Side-chain recognition between a minibinder and a DUF2283 protein

The target was a DUF2283 domain-containing protein from a Dehalococcoidia bacterium: MKLEYDRKADAIYIYLSDAPYSYGRDLDKERRIDYAEDDTPIGVELLCVSEGLITDGLPNRAEIEQALSDRGIKIFA

The starting design was a minibinder of 94 residues: NEVLEAFFADEEEAVRFLYVILWRLRRLLKDEDPELAKKVDEIMDDDDLNNEAIAEFLEEYLSRNGDEFEFVVEVDGEEYEVDLSSLAEYLRSQ

Computed backbone of the complex, before any changes:
């Protein structure tokens, strides 16, 4: 699972699909899901990484949690 | 903009927010408008963010792509939606 972590922005982007971007939806101020035109999730943007991440409601949640854990990134229960 | 003025009073949070906006827009522009994406790289490579350079970039971005993004800022425990044109205007006024 491809993941980009920018320390200056304190943010992570997780790639779910190669489909072209169409629109995004904020779950809250720290979590955004990007979608293709057919509503397929294509990416997840997570902010405030250093404070710990919440994965509730994310598409591909189990896979995302594994990728974060593999990189030593803090997740709240 | 009263909301942005209050939000930007916290310099550390404001700088991080500007990096998030630049980082997001660079990712969206990478394949579609690589010339504009390179301007973002130049802004982010500086030791300090330049408000005037960011505003100029945002104005060019808006002229090519429209104002489709809304982002959320938190001021005194309340969440507010702000768009890129409001951000560019605020940065120009600083």
């Amino acid at each position: 699972m491809k993941l980009e972590y920018d320390r200056k922005a304190d943010a992570i982007y997780i790639y779910l699909s190669d489909a072209p971007y169409s629109y995004g939806r904020d779950l809250d101020k720290e979590r955004r899901i990007d979608y293709a035109e057919d509503d397929t999730p294509i990416g997840v943007e997570l902010l405030c990484v250093s404070e710990g991440l919440i994965t509730d409601g994310l598409p591909n949640r189990a896979e995302i949690e594994q990728a974060l854990s593999d990189r030593g990134i803090k997740i709240f229960a | 903009n009263e909301v942005l003025e209050a939000f930007f009073a916290d310099e550390e949070e404001a700088v991080r927010f500007l990096y998030v906006i630049l980082w997001r827009l660079r990712r969206l522009l990478k394949d579609e408008d690589p010339e504009l994406a390179k301007k973002v790289d130049e802004i982010m490579d500086d030791d300090d963010l330049n408000n005037e350079a960011i505003a100029e970039f945002l104005e060019e971005y808006l002229s090519r792509n429209g104002d489709e993004f809304e982002f959320v800022v938190e001021v005194d425990g309340e969440e507010y939606e702000v768009d890129l044109s409001s951000l560019a205007e605020y940065l120009r006024s600083q």

The site lay across the target's strands and adjoining loops. It combined small or nonpolar residues (Ala9, Ala11, Ile12, Leu47), tyrosines (Tyr13, Tyr15, Tyr21) and charged groups, including Lys8, Lys29, Arg32 and Glu45. The binder met it mainly with its second helix, while its first strand reached target Lys29. All structures and binding effects described here came from computation, not measurement. Each variant was built from, and compared with, the best design so far, called the incumbent.

The Tyr19Trp variant showed much poorer predicted binding. In the second helix, tryptophan packed against target Lys8 and Ala9 just as tyrosine had, and binder Asp47 even gained a salt bridge to that lysine. These contacts did not explain the loss, although the larger ring may have fitted the target loop less well.

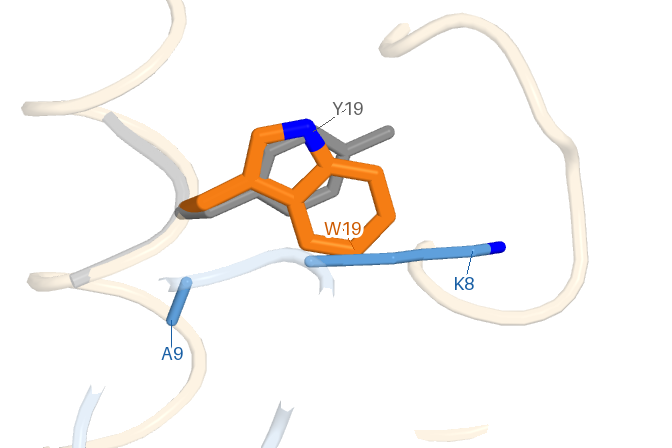
Tyr19Trp beside target Lys8 and Ala9, with the old side chain gray, the new one orange and target residues blue. The close-ups each come from a single predicted structure, whose polar contacts are dashed; the description keeps to bonds found in a majority of the models.

With Glu74Tyr, the complex was predicted to form about as readily as before. This first-strand position exchanged a salt bridge to target Lys29 for packing against it, while binder Arg16 reached target Cys48 and binder Asp46 made a backbone hydrogen bond with target Lys8. The new contacts may have offset the lost charge pair. The starting design remained the incumbent.

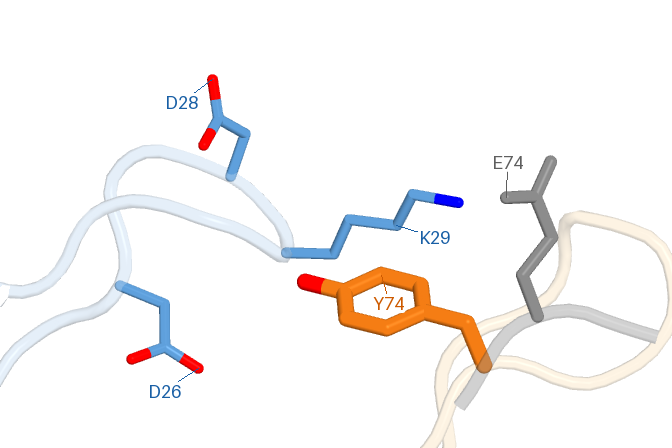
Glu74Tyr with target Asp26, Asp28 and Lys29.

The binder bearing Arg16Lys + Arg24Tyr was predicted to engage the target less tightly than the incumbent did. Both positions lay in the second helix. Arg16 had packed on target Ala9 and Asp10, which lysine only grazed. Tyr24 hydrogen-bonded to target Tyr21, Arg32 and Asp34 and removed a like-charge approach to that arginine, but binder positions 24 and 27 both lost their salt bridges to target Glu45. Those bridges may have been worth more than the new hydrogen bonds, although the two replacements could not be judged separately.

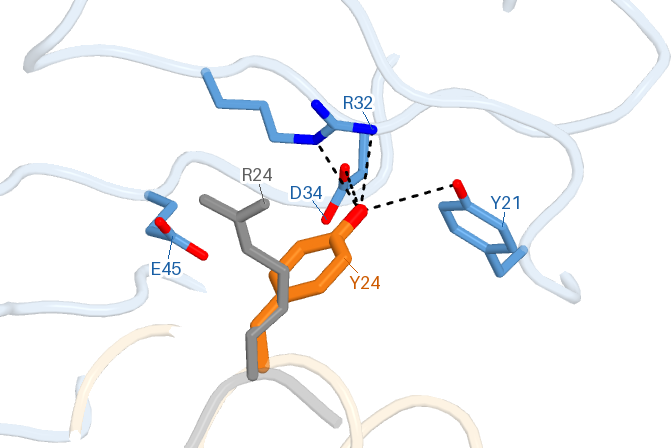
Arg24Tyr with target Tyr21, Arg32, Asp34 and Glu45.

The Trp23Thr + Arg27His variant showed far poorer computed binding and had no reliable placement on the target. Trp23 had covered target Asp6, Ala11, Ile12, Tyr13 and Glu45, while Arg27, one helical turn away, had packed on target Tyr13 and paired with target Glu45. Threonine was probably too small to cover that surface, and histidine is shorter than arginine and mostly uncharged. Either could have been responsible.

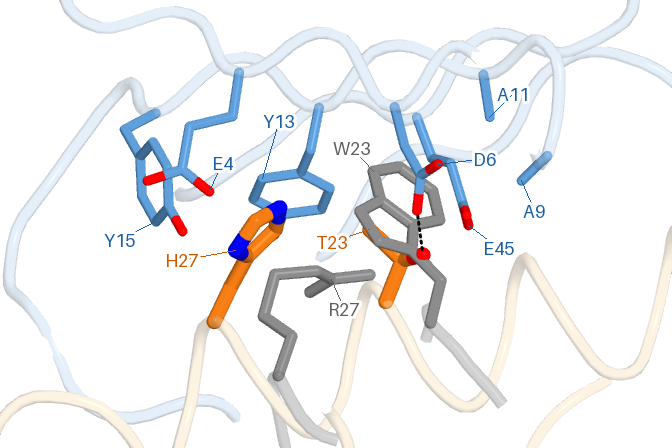
Trp23Thr + Arg27His with target residues including Asp6, Ala11, Tyr13 and Glu45.

After Arg27Val + Glu74Asn, the complex was expected to form much less readily, and its geometry was uncertain. The neutral side chains could not reproduce the salt bridges to target Glu45 and Lys29, respectively. Because position 74 had already tolerated losing its charge, suspicion fell mainly on position 27.

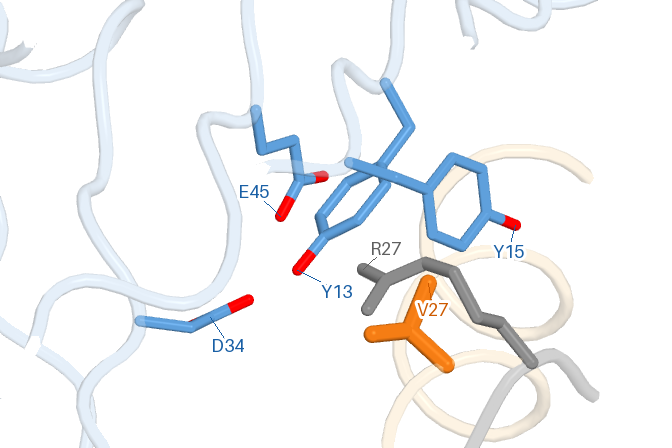
Arg27Val with target Tyr13, Tyr15, Asp34 and Glu45.

The binder bearing Arg27Tyr alone was predicted to engage the target far less tightly than the incumbent did. Again no dependable arrangement emerged, and this time a single replacement was sufficient. Arginine could both lie against target Tyr13 and offer a positive charge to target Glu45. Tyrosine supplied bulk without charge, which suggested that bulk was not enough.

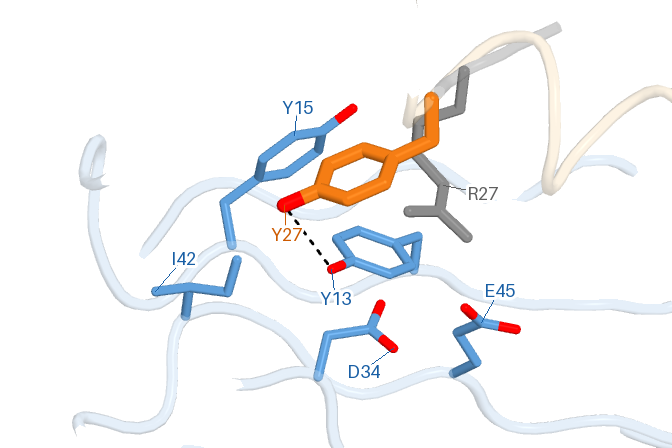
Arg27Tyr with target Tyr13, Tyr15, Asp34, Ile42 and Glu45.

The Trp23Phe variant showed much better predicted binding. Phenylalanine kept the packing on target Asp6, Ala11, Ile12 and Tyr13, and touched target Glu4 in place of Glu45. Binder Arg24 now packed on target Arg32, while a backbone hydrogen bond between binder Met44 and target Lys8 disappeared. The smaller ring plausibly let the helix sit better against the strands while still covering them. This variant became the incumbent.

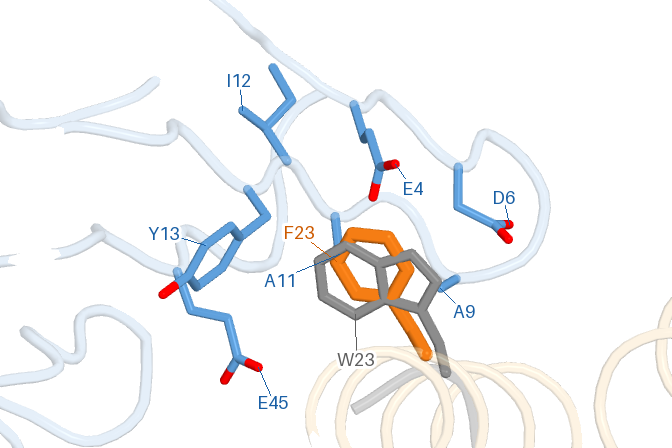
Trp23Phe with target Glu4, Asp6, Ala9, Ala11, Ile12, Tyr13 and Glu45.

With Tyr19Glu + Asp47Ile, the complex was predicted to form far less readily, and the binder could not be positioned with confidence. Tyr19 had rested on target Lys8 and Ala9, whereas binder Asp47, in a loop, had no persistent partner. Losing the ring was the likelier cause, though it was not isolated. A nearby lysine was not enough to make this glutamate-bearing variant favorable.

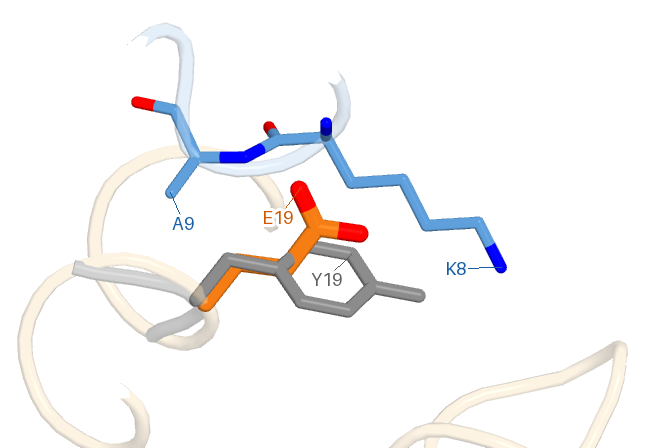
Tyr19Glu, laid onto the earlier design's pose, beside target Lys8 and Ala9.

The binder bearing Lys30Asn + Val72Ile was expected to engage the target less tightly than the incumbent did. In the loop after the second helix, Lys30 had hydrogen-bonded to target Tyr15 despite lying near the like charge of target Lys2. Asparagine made no steady contact, and neither did valine or isoleucine at position 72 in the first strand. The lost reach of the lysine may have outweighed any relief of repulsion, and the pair was not kept.

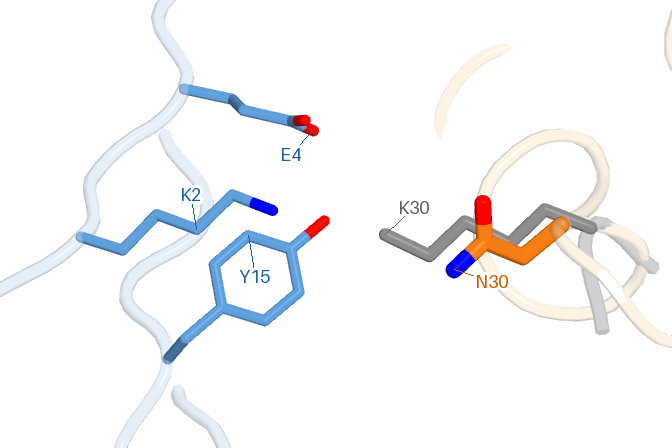
Lys30Asn with target Lys2, Glu4 and Tyr15.

The Phe69Gln + Glu79Asp variant showed better computed binding. Loop residue 69 exchanged packing on target Arg32 for a hydrogen bond to target Tyr21. In the second strand, the shorter Asp79 kept the salt bridge to target Lys29 and also packed against it, as binder Val72 now did. A polar partner for the tyrosine and a closer fit around the lysine could each have helped. Both replacements were carried forward.

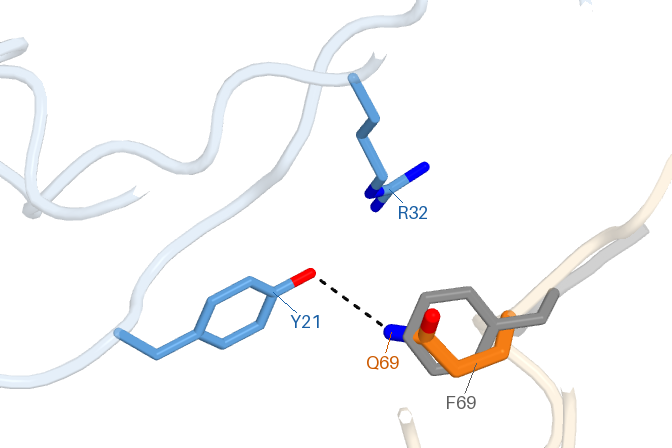
Phe69Gln with target Tyr21 and Arg32.

After Arg26Lys + Asp46Lys, the complex was predicted to form about as readily as the incumbent's. Position 26, although in the second helix, had no steady contact with either side chain. Loop residue Asp46 had only brushed target Lys8, and its replacement had no regular partner. Even a charge reversal apparently mattered little at this margin, and the incumbent stood.

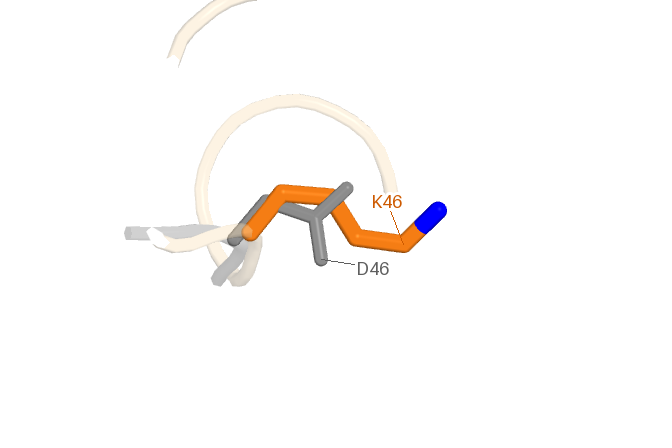
Asp46Lys, with no target residue close enough to be drawn.

The binder bearing Glu2Arg + Glu70Thr was modelled as engaging the target about as tightly as the incumbent did. Position 2, in the first helix, stayed clear of the interface, and Thr70, in a loop, made only a glancing approach to target Arg32. Neither glutamate had held a steady contact, consistent with the lack of effect. The pair was not retained.

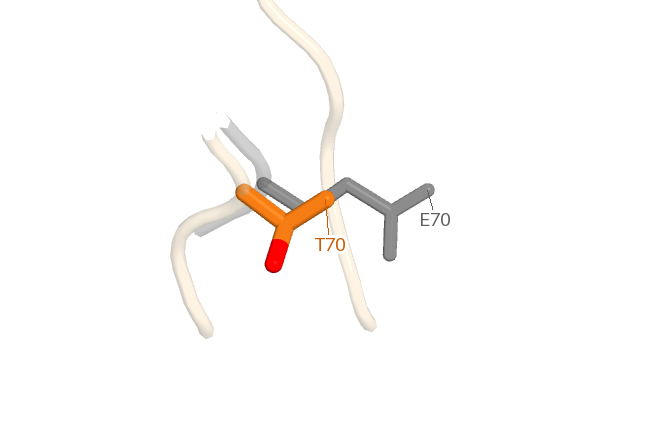
Glu70Thr, with no target residue near enough to be shown.

The Ala37Leu + Val72Ile variant showed better predicted binding. Isoleucine extended the packing of position 72 from target Lys29 to Asp26, and binder Glu74 also packed on that lysine. Meanwhile binder Lys30 lost its hydrogen bond to target Tyr15, and binder Asp79 its salt bridge. Leu37, in the third helix, made no steady target contact but might have affected the binder's own packing. Val72Ile had earlier appeared in a poorer variant, when position 72 lacked contact, so any benefit may have depended on its surroundings. The pair entered the incumbent, with the credit undivided.

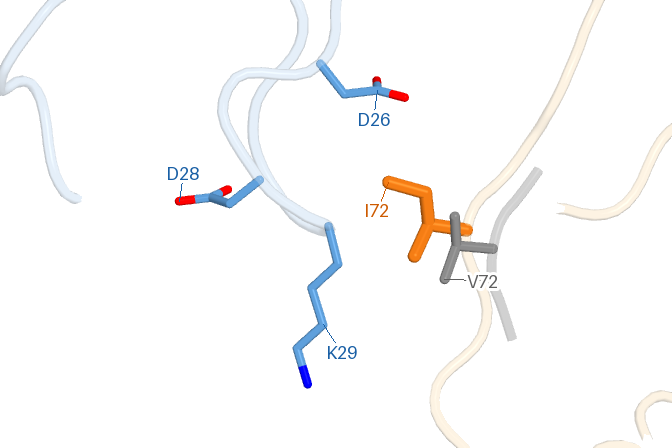
Val72Ile with target Asp26, Asp28 and Lys29.

With Arg16Glu + Gln69Phe, the complex was expected to form less readily. Arg16 had by now only skirted target Lys8, Ala9 and Asp10. Glutamate packed on the alanine but brought a negative charge near the aspartate. The restored Phe69 packed on target Tyr21 and Arg32 without the hydrogen bond, and binder Ile72 lost touch with target Asp26. Repulsion and the lost contacts could both have contributed, despite salt bridges gained elsewhere.

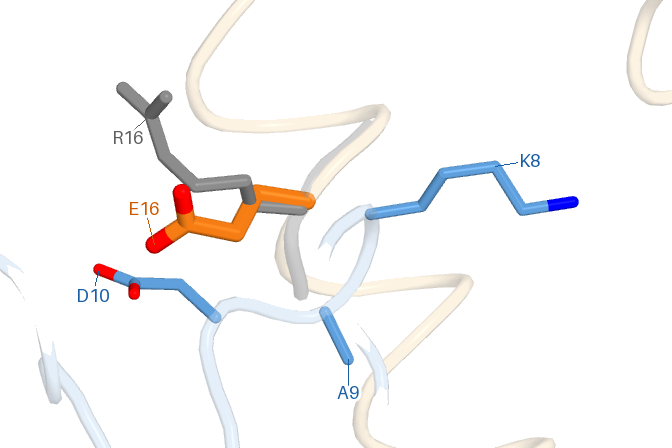
Arg16Glu with target Lys8, Ala9 and Asp10.

The binder bearing Gln69Glu + Glu74Gln was predicted to engage the target less tightly than the incumbent did. Glu69 kept the hydrogen bond to target Tyr21 and added a salt bridge to target Arg32. Gln74 still packed on target Lys29 but gave up its salt bridge. The two charge pairs were perhaps not equivalent, although position 74 had earlier accepted tyrosine, and the contacts left the cause unresolved.

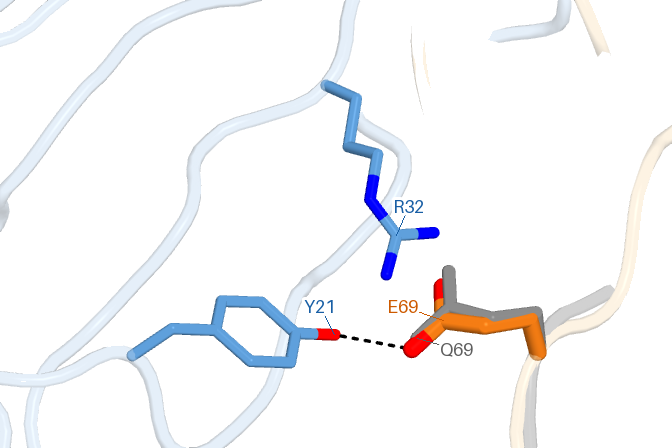
Gln69Glu with target Tyr21 and Arg32.

The Arg16Tyr variant showed poorer computed binding. Tyrosine packed on target Ala9, where arginine had made only light contact, and binder Lys30 and Asp79 gained salt bridges. However, binder Phe23, Arg27 and Ile72 lost their packing on target Glu4, Tyr15 and Asp26, respectively. A firmer contact at one end of the helix seemed to have shifted the fit elsewhere, and a positive charge near target Asp10 may also have been missed.

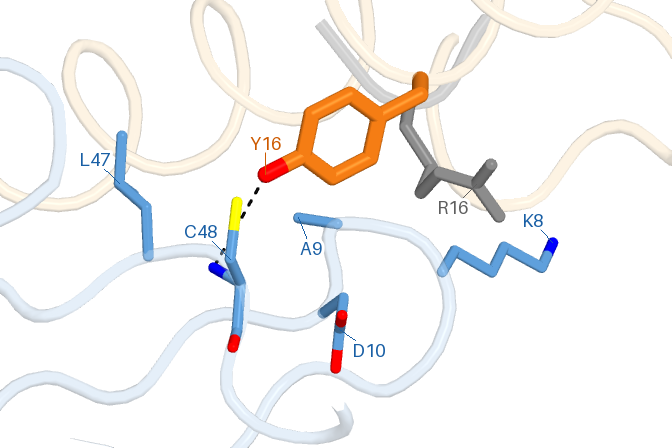
Arg16Tyr with target Lys8, Ala9, Asp10, Leu47 and Cys48.

After Arg16Leu + Arg24Tyr, the complex was predicted to form much less readily, with no trustworthy orientation for the binder. The pair removed both the charge near target Asp10 and the side chain that had packed on target Arg32 and paired with target Glu45. It echoed the earlier loss with Tyr24, but position 16 had changed on both occasions, so the cost of Arg24Tyr alone remained unknown.

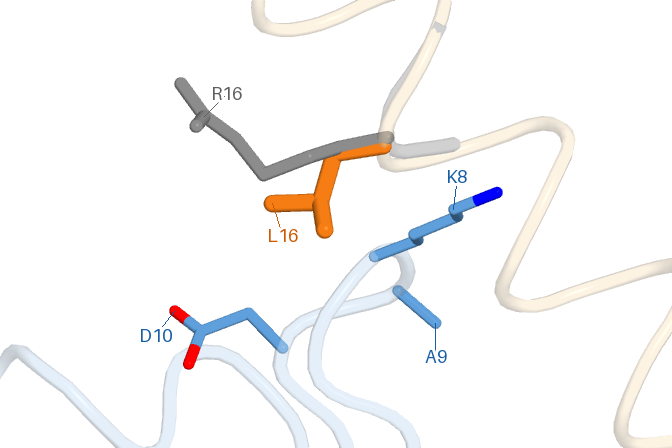
Arg16Leu, laid onto the earlier design's pose, with target Lys8, Ala9 and Asp10.

The binder bearing Arg27Phe + Glu70Gln was expected to engage the target far less tightly than the incumbent did. Phenylalanine preserved the packing on target Tyr13 and Tyr15 but could not form the salt bridge to target Glu45. Binder Arg26 and Lys30 gained salt bridges to target Glu4, while binder Phe23, Ile72 and Glu74 lost some packing. Position 70 merely gave up a faint contact with target Arg32. Together with the Arg27Tyr result, this pointed to the missing charge at position 27.

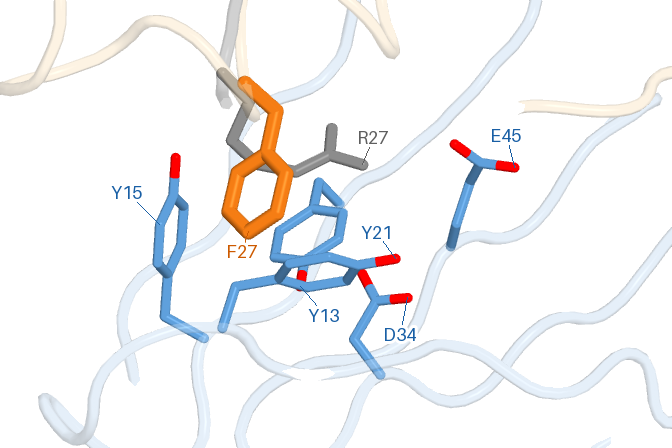
Arg27Phe with target Tyr13, Tyr15, Tyr21, Asp34 and Glu45.

The best design overall carried Trp23Phe + Ala37Leu + Phe69Gln + Val72Ile + Glu79Asp. Its interface was modelled with confidence, and its predicted binding was far better than that of the starting design. Its sequence was: NEVLEAFFADEEEAVRFLYVILFRLRRLLKDEDPELLKKVDEIMDDDDLNNEAIAEFLEEYLSRNGDEQEFIVEVDGEDYEVDLSSLAEYLRSQ

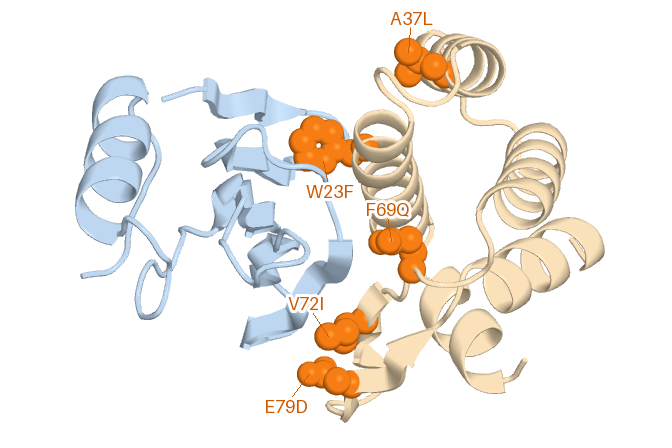
The final complex, with the target pale blue, the binder pale orange and the side chains that differ from the start as orange spheres.

The predictions favored a binder whose second helix combined closely fitted rings with long, positive side chains. Position 23 did best with phenylalanine over target Ala11, Ile12 and Tyr13, and position 19 with tyrosine against target Lys8 and Ala9. Tryptophan was inferior at both. Binder Val20, on target Ala9 and Leu47, and binder Leu28, on target Tyr21, supplied further nonpolar packing but were never varied. Arginine at 27, lying on the target tyrosines and paired with target Glu45, was the clearest preference, since every variant without it fared far worse. Arginine was also favored at 16 and, less certainly, at 24.

Around this core, the predictions favored glutamine at 69 for target Tyr21, with isoleucine at 72 and glutamate at 74 around target Lys29. These, like binder Leu37 and Asp79, were supported only in combinations. The changes to avoid were enlarging the rings, removing the charges facing target Glu45, and trading the established fit for additional peripheral salt bridges.